# Minibinder substitutions against anthranilate 1,2-dioxygenase

Target, bacterial anthranilate 1,2-dioxygenase: MRRAARRPRPGPPGRGDDPRVLALLRRPDGPDVTDTTSQAYDAIRALEYRYARLLDEDRLEEWPKLFVERGVYKVIPRENLARQPALPIFFCDSRAMMVDRVKSLREANVYNLHYSRHVVSNIEVLSARDDTFEVAACYTVYQTDLEGQTRLFSVGQYRDVISNGAGEFRFREKIAVCDTFNIPNLLAIPL

Starting minibinder: GRDVRVRVEREDGFTYLVLTVIEDPEQQLPVNVDPADGKHPISEERLRFKQRELALNARAFLRSQ

A model of the two together, with the target as the first chain:
């Protein structure tokens, strides 16, 4: 069933001295990160759950509004994260591009009818700086066809940057990292 | 900027779109386009649409770098 992988394995991730890795290892100098994350955690969790609910309820026109104006959305296979460039299979560089993508989905009739179910879990605030939060989470998406058969569609993680602008929590960036080298159907509803 | 090519590959009963960066041909990204239920194989018209869309998506990303 599973196709044997014929392409070379990705090399090891960068190095321990990668500035992004080193930044994650530094301890904060300001207020206790635990206190900040506790104060924002409920709003961040609510945003992640609202994201999932909007997609599952076919409220795609509301999906771009969860992002800031210059928000970024990507879907990247896990094995591509260590490559340069880390090619996504889905890419929006702005809320406007997300709006255009939703219109394309509605008008082009390029998807199979199905019901999606996002399960978002293990939500962690990794860092907080001013009004900006780095957030990690796990996701699992199931799909049920019109004959009632439910199948696992995608599993992976979110690597998100969330900002609180004027009391409104929105995504500045959402990266869905899917755990399979065998990428699911490209024009599905966002992960 | 860099460019990409997308080809169709069929293996073990599955259909894939394989995205390749021309300037780095060892970087390939297969995308399965078969439906999860296995009952409605992708039509050639829909396959060509997805092929074009994947290439445009990758080019937009590469230009943004």
């Amino acid at each position: 069933m599973r196709r044997a992988a014929r392409r070379p394995r990705p090399g090891p991730p960068g190095r321990g001295d990668d500035p992004r890795v080193l930044a994650l290892l530094r301890r904060p100098d300001g207020p206790d990160v635990t206190d900040t994350t506790s104060q924002a955690y409920d709003a961040i969790r609510a945003l992640e759950y609202r994201y999932a609910r909007l997609l599952d309820e076919d409220r795609l026109e509301e999906w771009p509004k969860l992002f800031v104006e210059r928000g970024v959305y990507k879907v990247i296979p896990r094995e591509n994260l260590a490559r340069q460039p880390a090619l996504p299979i889905f890419f929006c560089d702005s809320r406007a591009m997300m709006v255009d993508r939703v219109k394309s989905l509605r008008e082009a009739n390029v998807y199979n009818l199905h019901y999606s179910r996002h399960v978002v879990s293990n939500i962690e605030v990794l860092s907080a700086r001013d009004d900006t939060f780095e957030v990690a989470a796990c996701y699992t998406v199931y799909q049920t066809d019109l004959e009632g058969q439910t199948r696992l569609f995608s599993v992976g993680q979110y690597r998100d940057v969330i900002s609180n602008g004027a009391g409104e929590f929105r995504f500045r960036e959402k990266i869905a990292v899917c755990d399979t080298f065998n990428i699911p159907n490209l024009l599905a509803i966002p992960l | 900027g860099r460019d990409v090519r997308v080809r169709v590959e069929r293996e073990d009963g599955f259909t894939y779109l394989v995205l390749t960066v021309i300037e780095d041909p060892e970087q390939q990204l297969p995308v399965n386009v078969d439906p999860a239920d296995g009952k409605h194989p992708i039509s050639e018209e829909r396959l060509r649409f997805k092929q074009r869309e994947l290439a445009l998506n990758a080019r937009a990303f590469l230009r943004s770098q």

All structures and effects described here were computed, and none was confirmed by experiment.

## Y16D and D37Y

In the starting design, the first baseline, Y16 on the second strand had no steady target contact, and loop residue D37 lay near the like-charged target D145. Replacing both was predicted to destabilize the complex severely. No reliable pose emerged, so neither substitution could be singled out.

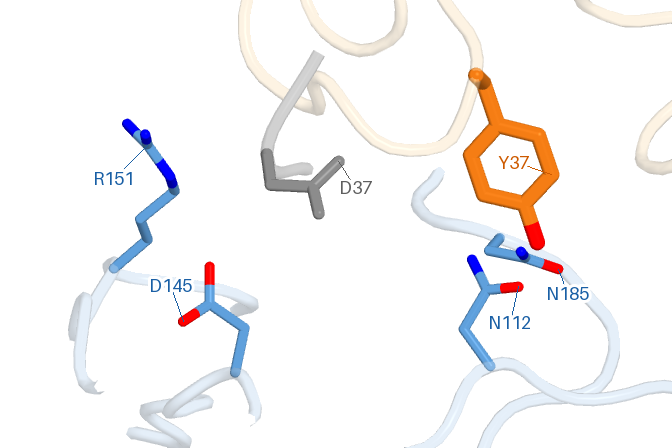
D37Y is overlaid on the earlier design's pose near target N112, D145, R151 and N185, with the old side chain gray, the new one orange and target residues blue. Dashes in these pictures mark polar contacts in a single prediction; the discussion ignores those that don't recur across predictions.

## D12A and N57Q

The binder's D12 sat in a loop without lasting target contact, while N57, on the helix, packed against target F90 and hydrogen-bonded to the I89 backbone. Predicted stability was essentially unchanged, and the baseline stayed. Q57 kept those contacts and added hydrogen bonds to target R101 and the F91 backbone. Binder L62 and S64 lost their packing, however, which may have offset the gain.

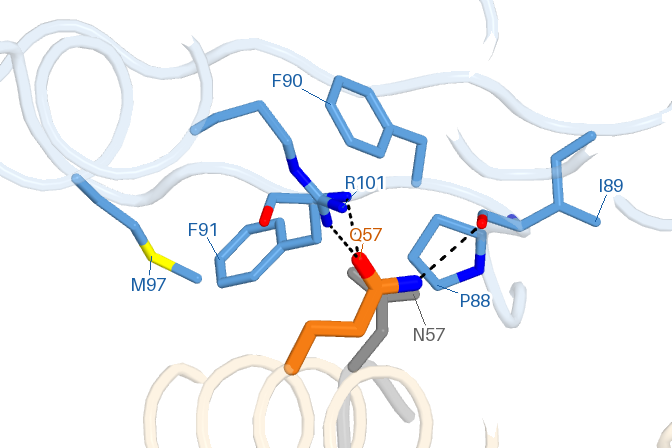
N57Q is shown with target P88, I89, F90, F91, M97 and R101.

## E11Y and L62W

E11, on the binder's first strand, made no steady contact, and L62, near the helix end, rested on target P85 and L87. The pair was predicted to destabilize the complex greatly, leaving no dependable pose. Tryptophan may have been too bulky against that target loop, but it was never tested alone.

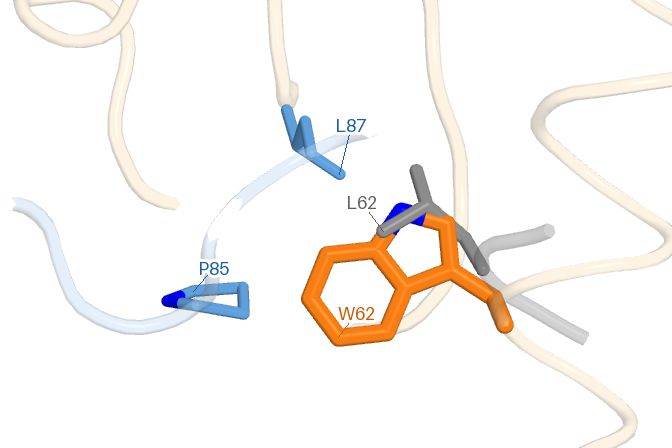
L62W is shown beside target P85 and L87.

## Y16W

This variant enlarged the binder's Y16, which had no persistent contact with the target. It made no appreciable difference to predicted stability and was not kept. W16 only grazed target N182, probably too lightly for the larger ring to matter.

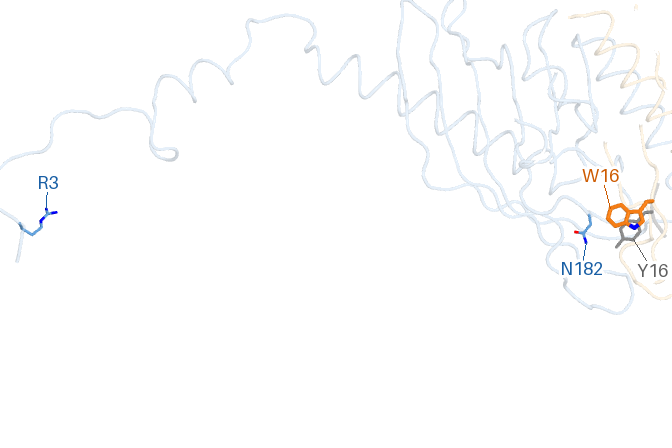
Y16W is shown with target R3 and N182.

## E11Q and N57S

Here the non-contacting binder E11 lost its charge, and N57, which touched target F90 and the I89 backbone, was shortened. Together the substitutions were predicted to stabilize the complex, and the variant became the baseline.

Q11 still made no steady contact. S57 packed on target F90 and F91 and hydrogen-bonded to R101 and the F91 backbone, while binder A60 and F49 gained target M97 and A108, respectively. Glutamine had formed those hydrogen bonds without a net benefit, so serine's small size may have let the helix settle better. A contribution from E11Q could not be excluded.

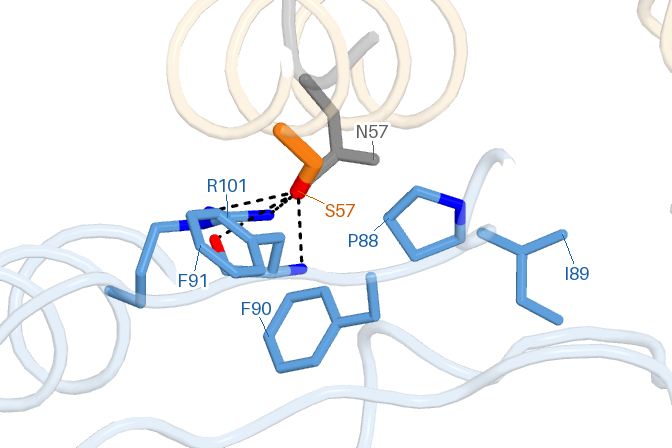
N57S is shown with target P88, I89, F90, F91 and R101.

## P30R

P30, on the binder's third strand, had touched target R7 in the starting design but had no steady partner in the current baseline. Arginine here was predicted to stabilize the complex and was carried forward. R30 made no steady contact either, although binder V21, A36 and F61 gained packing on target L87, P184 and P85, respectively. The effect was probably indirect: proline lacks a backbone NH and often distorts strands, so replacing it may have helped the sheet sit against the target.

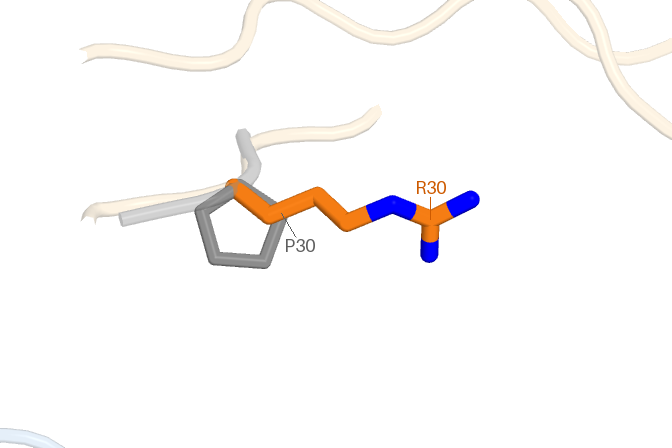
P30R is shown with no target residue close enough to be drawn.

## L29Y

On the same strand, binder L29 packed against target L87 and I89. Tyrosine left the predicted stability about where it was, so leucine remained. Y29 packed on target N80, R83 and L87 and hydrogen-bonded to the P85 backbone, but no longer touched I89. The new contacts apparently just replaced what was lost.

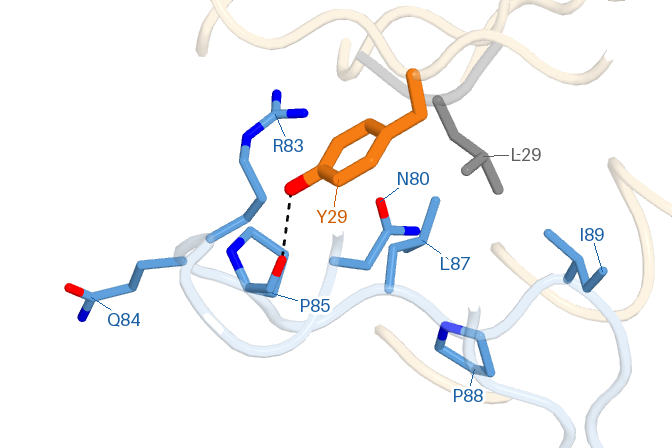
L29Y is shown among target N80, R83, Q84, P85, L87, P88 and I89.

## N32K and E53P

The binder's N32, on the third strand, lay against target N182, and helix residue E53 engaged target R101 through a salt bridge, a backbone hydrogen bond and packing, while also touching L187. A large destabilization was predicted for this variant, which had no trustworthy pose. Proline removed the acidic group and could have kinked the helix, although N32K may have contributed too.

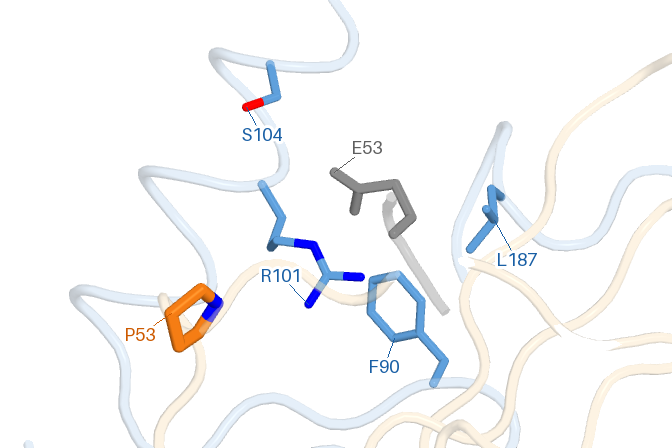
E53P is overlaid on the earlier design's pose with target F90, R101, S104 and L187.

## L29S and F49T

Two hydrophobic binder residues became small and polar: L29, which touched target L87 and I89, and F49, which lay on the helix against target S104, A108 and V110. The complex was predicted to be far less stable, and the variant was dropped. S29 made only a hydrogen bond to target N80, and T49 had no steady contact. Lost nonpolar burial was the likely cause, though its division between the two sites was unknown.

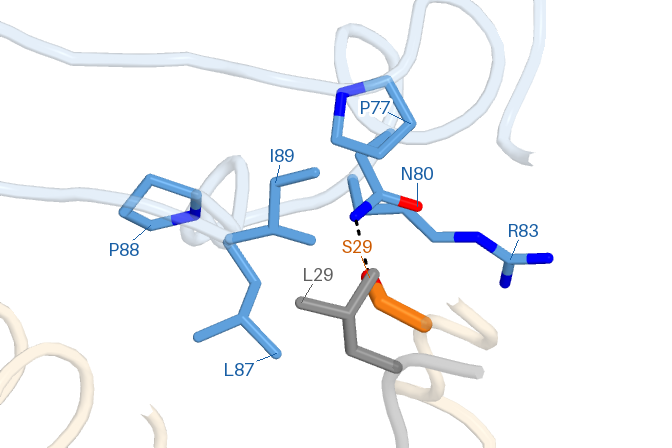
L29S is shown with target P77, N80, R83, L87, P88 and I89.

## E53S

This variant changed only binder E53, the salt-bridge partner of target R101. It was predicted to destabilize the complex sharply and was discarded. S53 touched target I89 and retained none of the contacts with R101 or L187. A short, neutral side chain presumably could not stand in for the carboxylate that held the arginine.

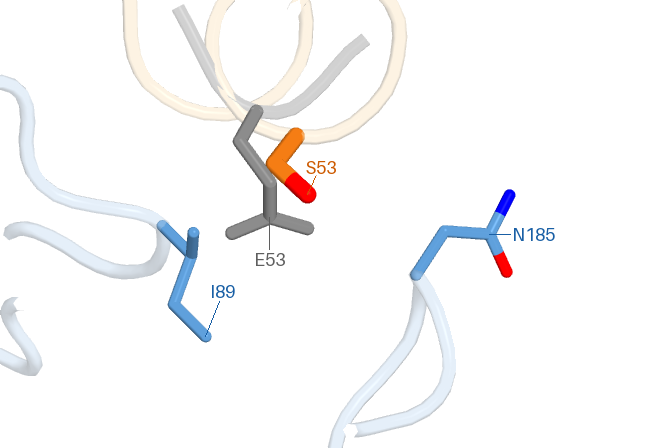
E53S is shown with target I89 and N185, the old binder overlaid on the new pose.

## Q27A

Q27, in the loop before the binder's third strand, packed on target P85 and hydrogen-bonded to the Q84 backbone. Trimming it to alanine was predicted to stabilize the complex, giving a new baseline.

A27 kept the P85 packing without the hydrogen bond. Elsewhere, binder L19 reached target L87, F49 reached L105, and F61 exchanged P85 for K74. An exposed hydrogen bond competes with water and may be worth little, so removing the flexible glutamine plausibly allowed a better overall fit.

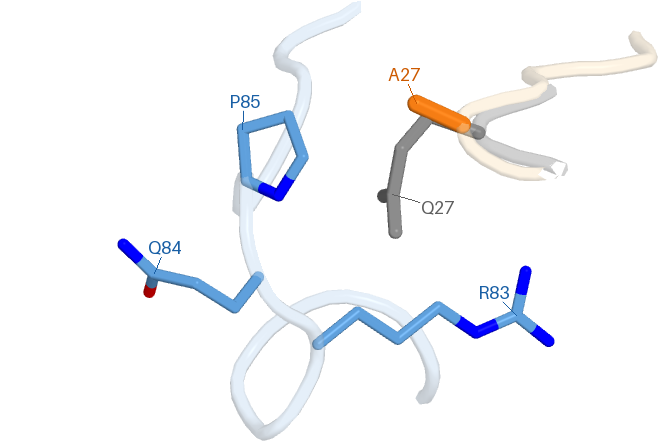
Q27A is shown beside target R83, Q84 and P85.

## E53D

Binder E53, still packed against and bonded to target R101, was shortened by a methylene with its charge preserved. This was predicted to destabilize the complex, though less drastically than serine had, and glutamate stayed. D53 kept the salt bridge but lost the packing and backbone hydrogen bond, and binder F49 slipped off target S104. Both charge and reach seemed to count here.

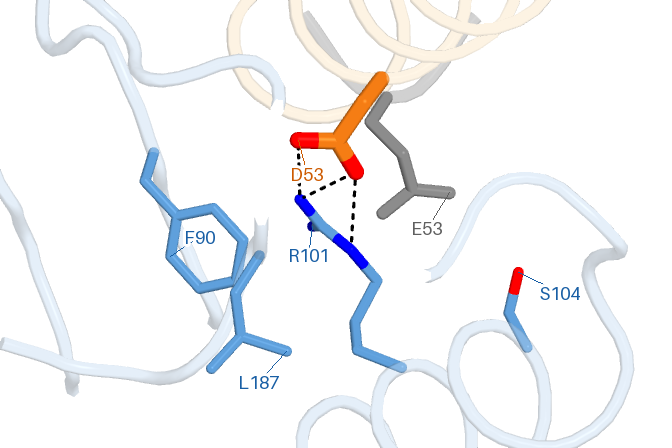
E53D is shown with target F90, R101, S104 and L187.

## R46E and S57N

On the binder helix, R46 packed against target V110 and Y111, while S57 touched F90 and F91 and hydrogen-bonded to R101 and the F91 backbone. Reversing the charge at 46 and restoring asparagine at 57 was predicted to destabilize the complex, so neither was kept. E46 had no steady contact. N57 packed on target I89 and F90 and kept the F91 backbone bond, but lost R101. Either change could have accounted for the decline.

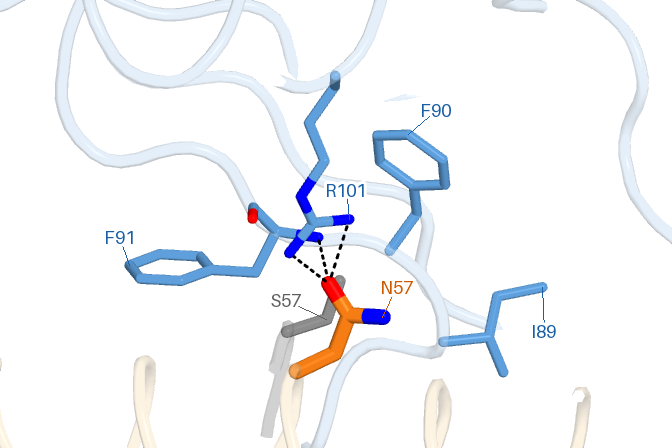
S57N is shown with target I89, F90, F91 and R101.

## F49K and E53F

Binder F49 covered target S104, L105 and A108, and E53, a helical turn away, paired with R101. The prediction for replacing both was a much less stable complex, and the baseline stood. K49 found no steady partner, while F53 packed on target F90, R101 and L186 without a salt bridge. That new aromatic packing apparently could not make up for losing the ion pair and the ring at 49 together.

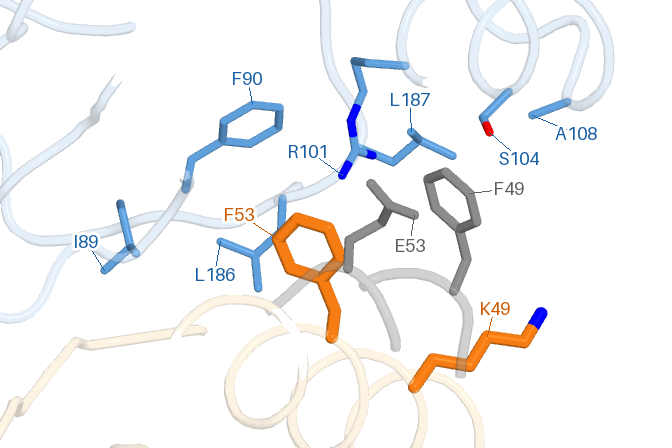
E53F and F49K are shown with target I89, F90, R101, S104, A108, L186 and L187.

## Q28V and K50H

The binder's Q28, on the third strand, brushed target R83 and L87, and helix residue K50 packed on L187. The substitutions were predicted to neither stabilize nor destabilize the complex appreciably and were not adopted. V28 remained marginal, while H50 packed on target L186 and hydrogen-bonded to its backbone. This looked like an even trade of contacts.

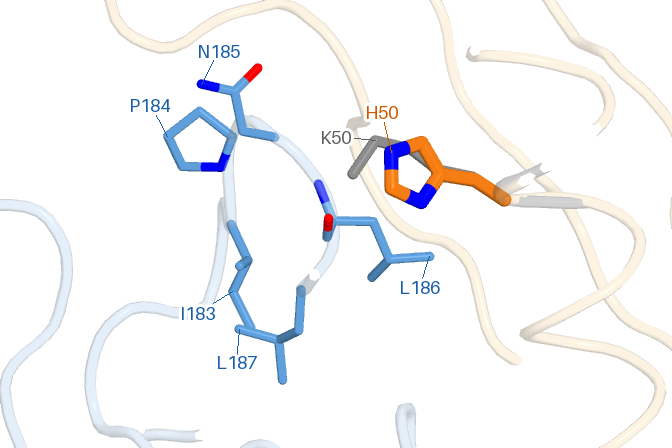
K50H is shown with target I183, P184, N185, L186 and L187.

## S57A

This substitution removed only the hydroxyl of binder S57, which hydrogen-bonded to target R101 and the F91 backbone and packed on F90 and F91. It was predicted to destabilize the complex heavily, and serine was retained. A57 touched only F90. Binder E53 also lost its backbone hydrogen bond with target R101, and F49 lost S104 and L105. Small size alone was therefore insufficient, and the hydroxyl probably helped position this whole stretch of helix.

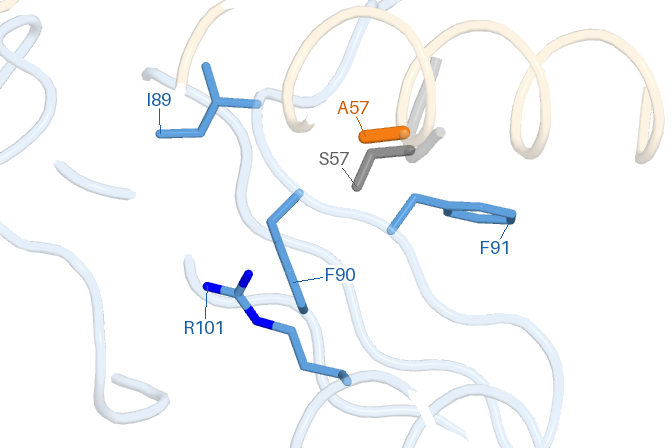
S57A is shown with target I89, F90, F91 and R101.

## The resulting design

The best design carried E11Q, Q27A, P30R and N57S. It was predicted to form a far more stable complex than the starting design, with a confidently modelled interface.

Final minibinder: GRDVRVRVERQDGFTYLVLTVIEDPEAQLRVNVDPADGKHPISEERLRFKQRELALSARAFLRSQ

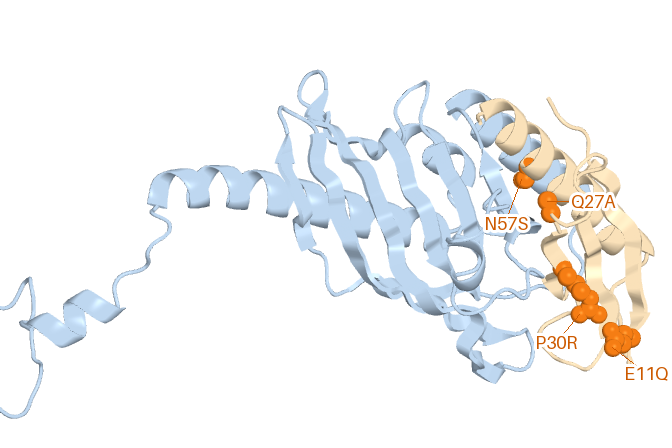
The final complex is shown with the target pale blue, the binder pale orange and the side chains that differ from the start as orange spheres.

## What the predictions favored

The predictions favored a binder helix anchored on target R101 by glutamate at 53 and serine at 57, with the serine also bonding to the F91 backbone. Single substitutions gave the clearest evidence: shortening or neutralizing 53, or removing the hydroxyl at 57, lowered predicted stability.

Nonpolar packing surrounded this polar center. Binder F49 covered target S104, L105 and A108, and R46 lay on V110 and Y111. Binder F61 sat against target K74, A86, L87, P88 and F91, while L19, V21 and L29 gathered on L87. Leucine and tyrosine served about equally at 29. At the edge, the predictions preferred a small alanine at 27 and arginine over proline at 30.

Polar replacements at binder 29 and 49, an acid at 46, proline or phenylalanine at 53 and tryptophan at 62 all appeared in variants predicted to be less stable. Each came with a second substitution, so the case for avoiding them was less certain.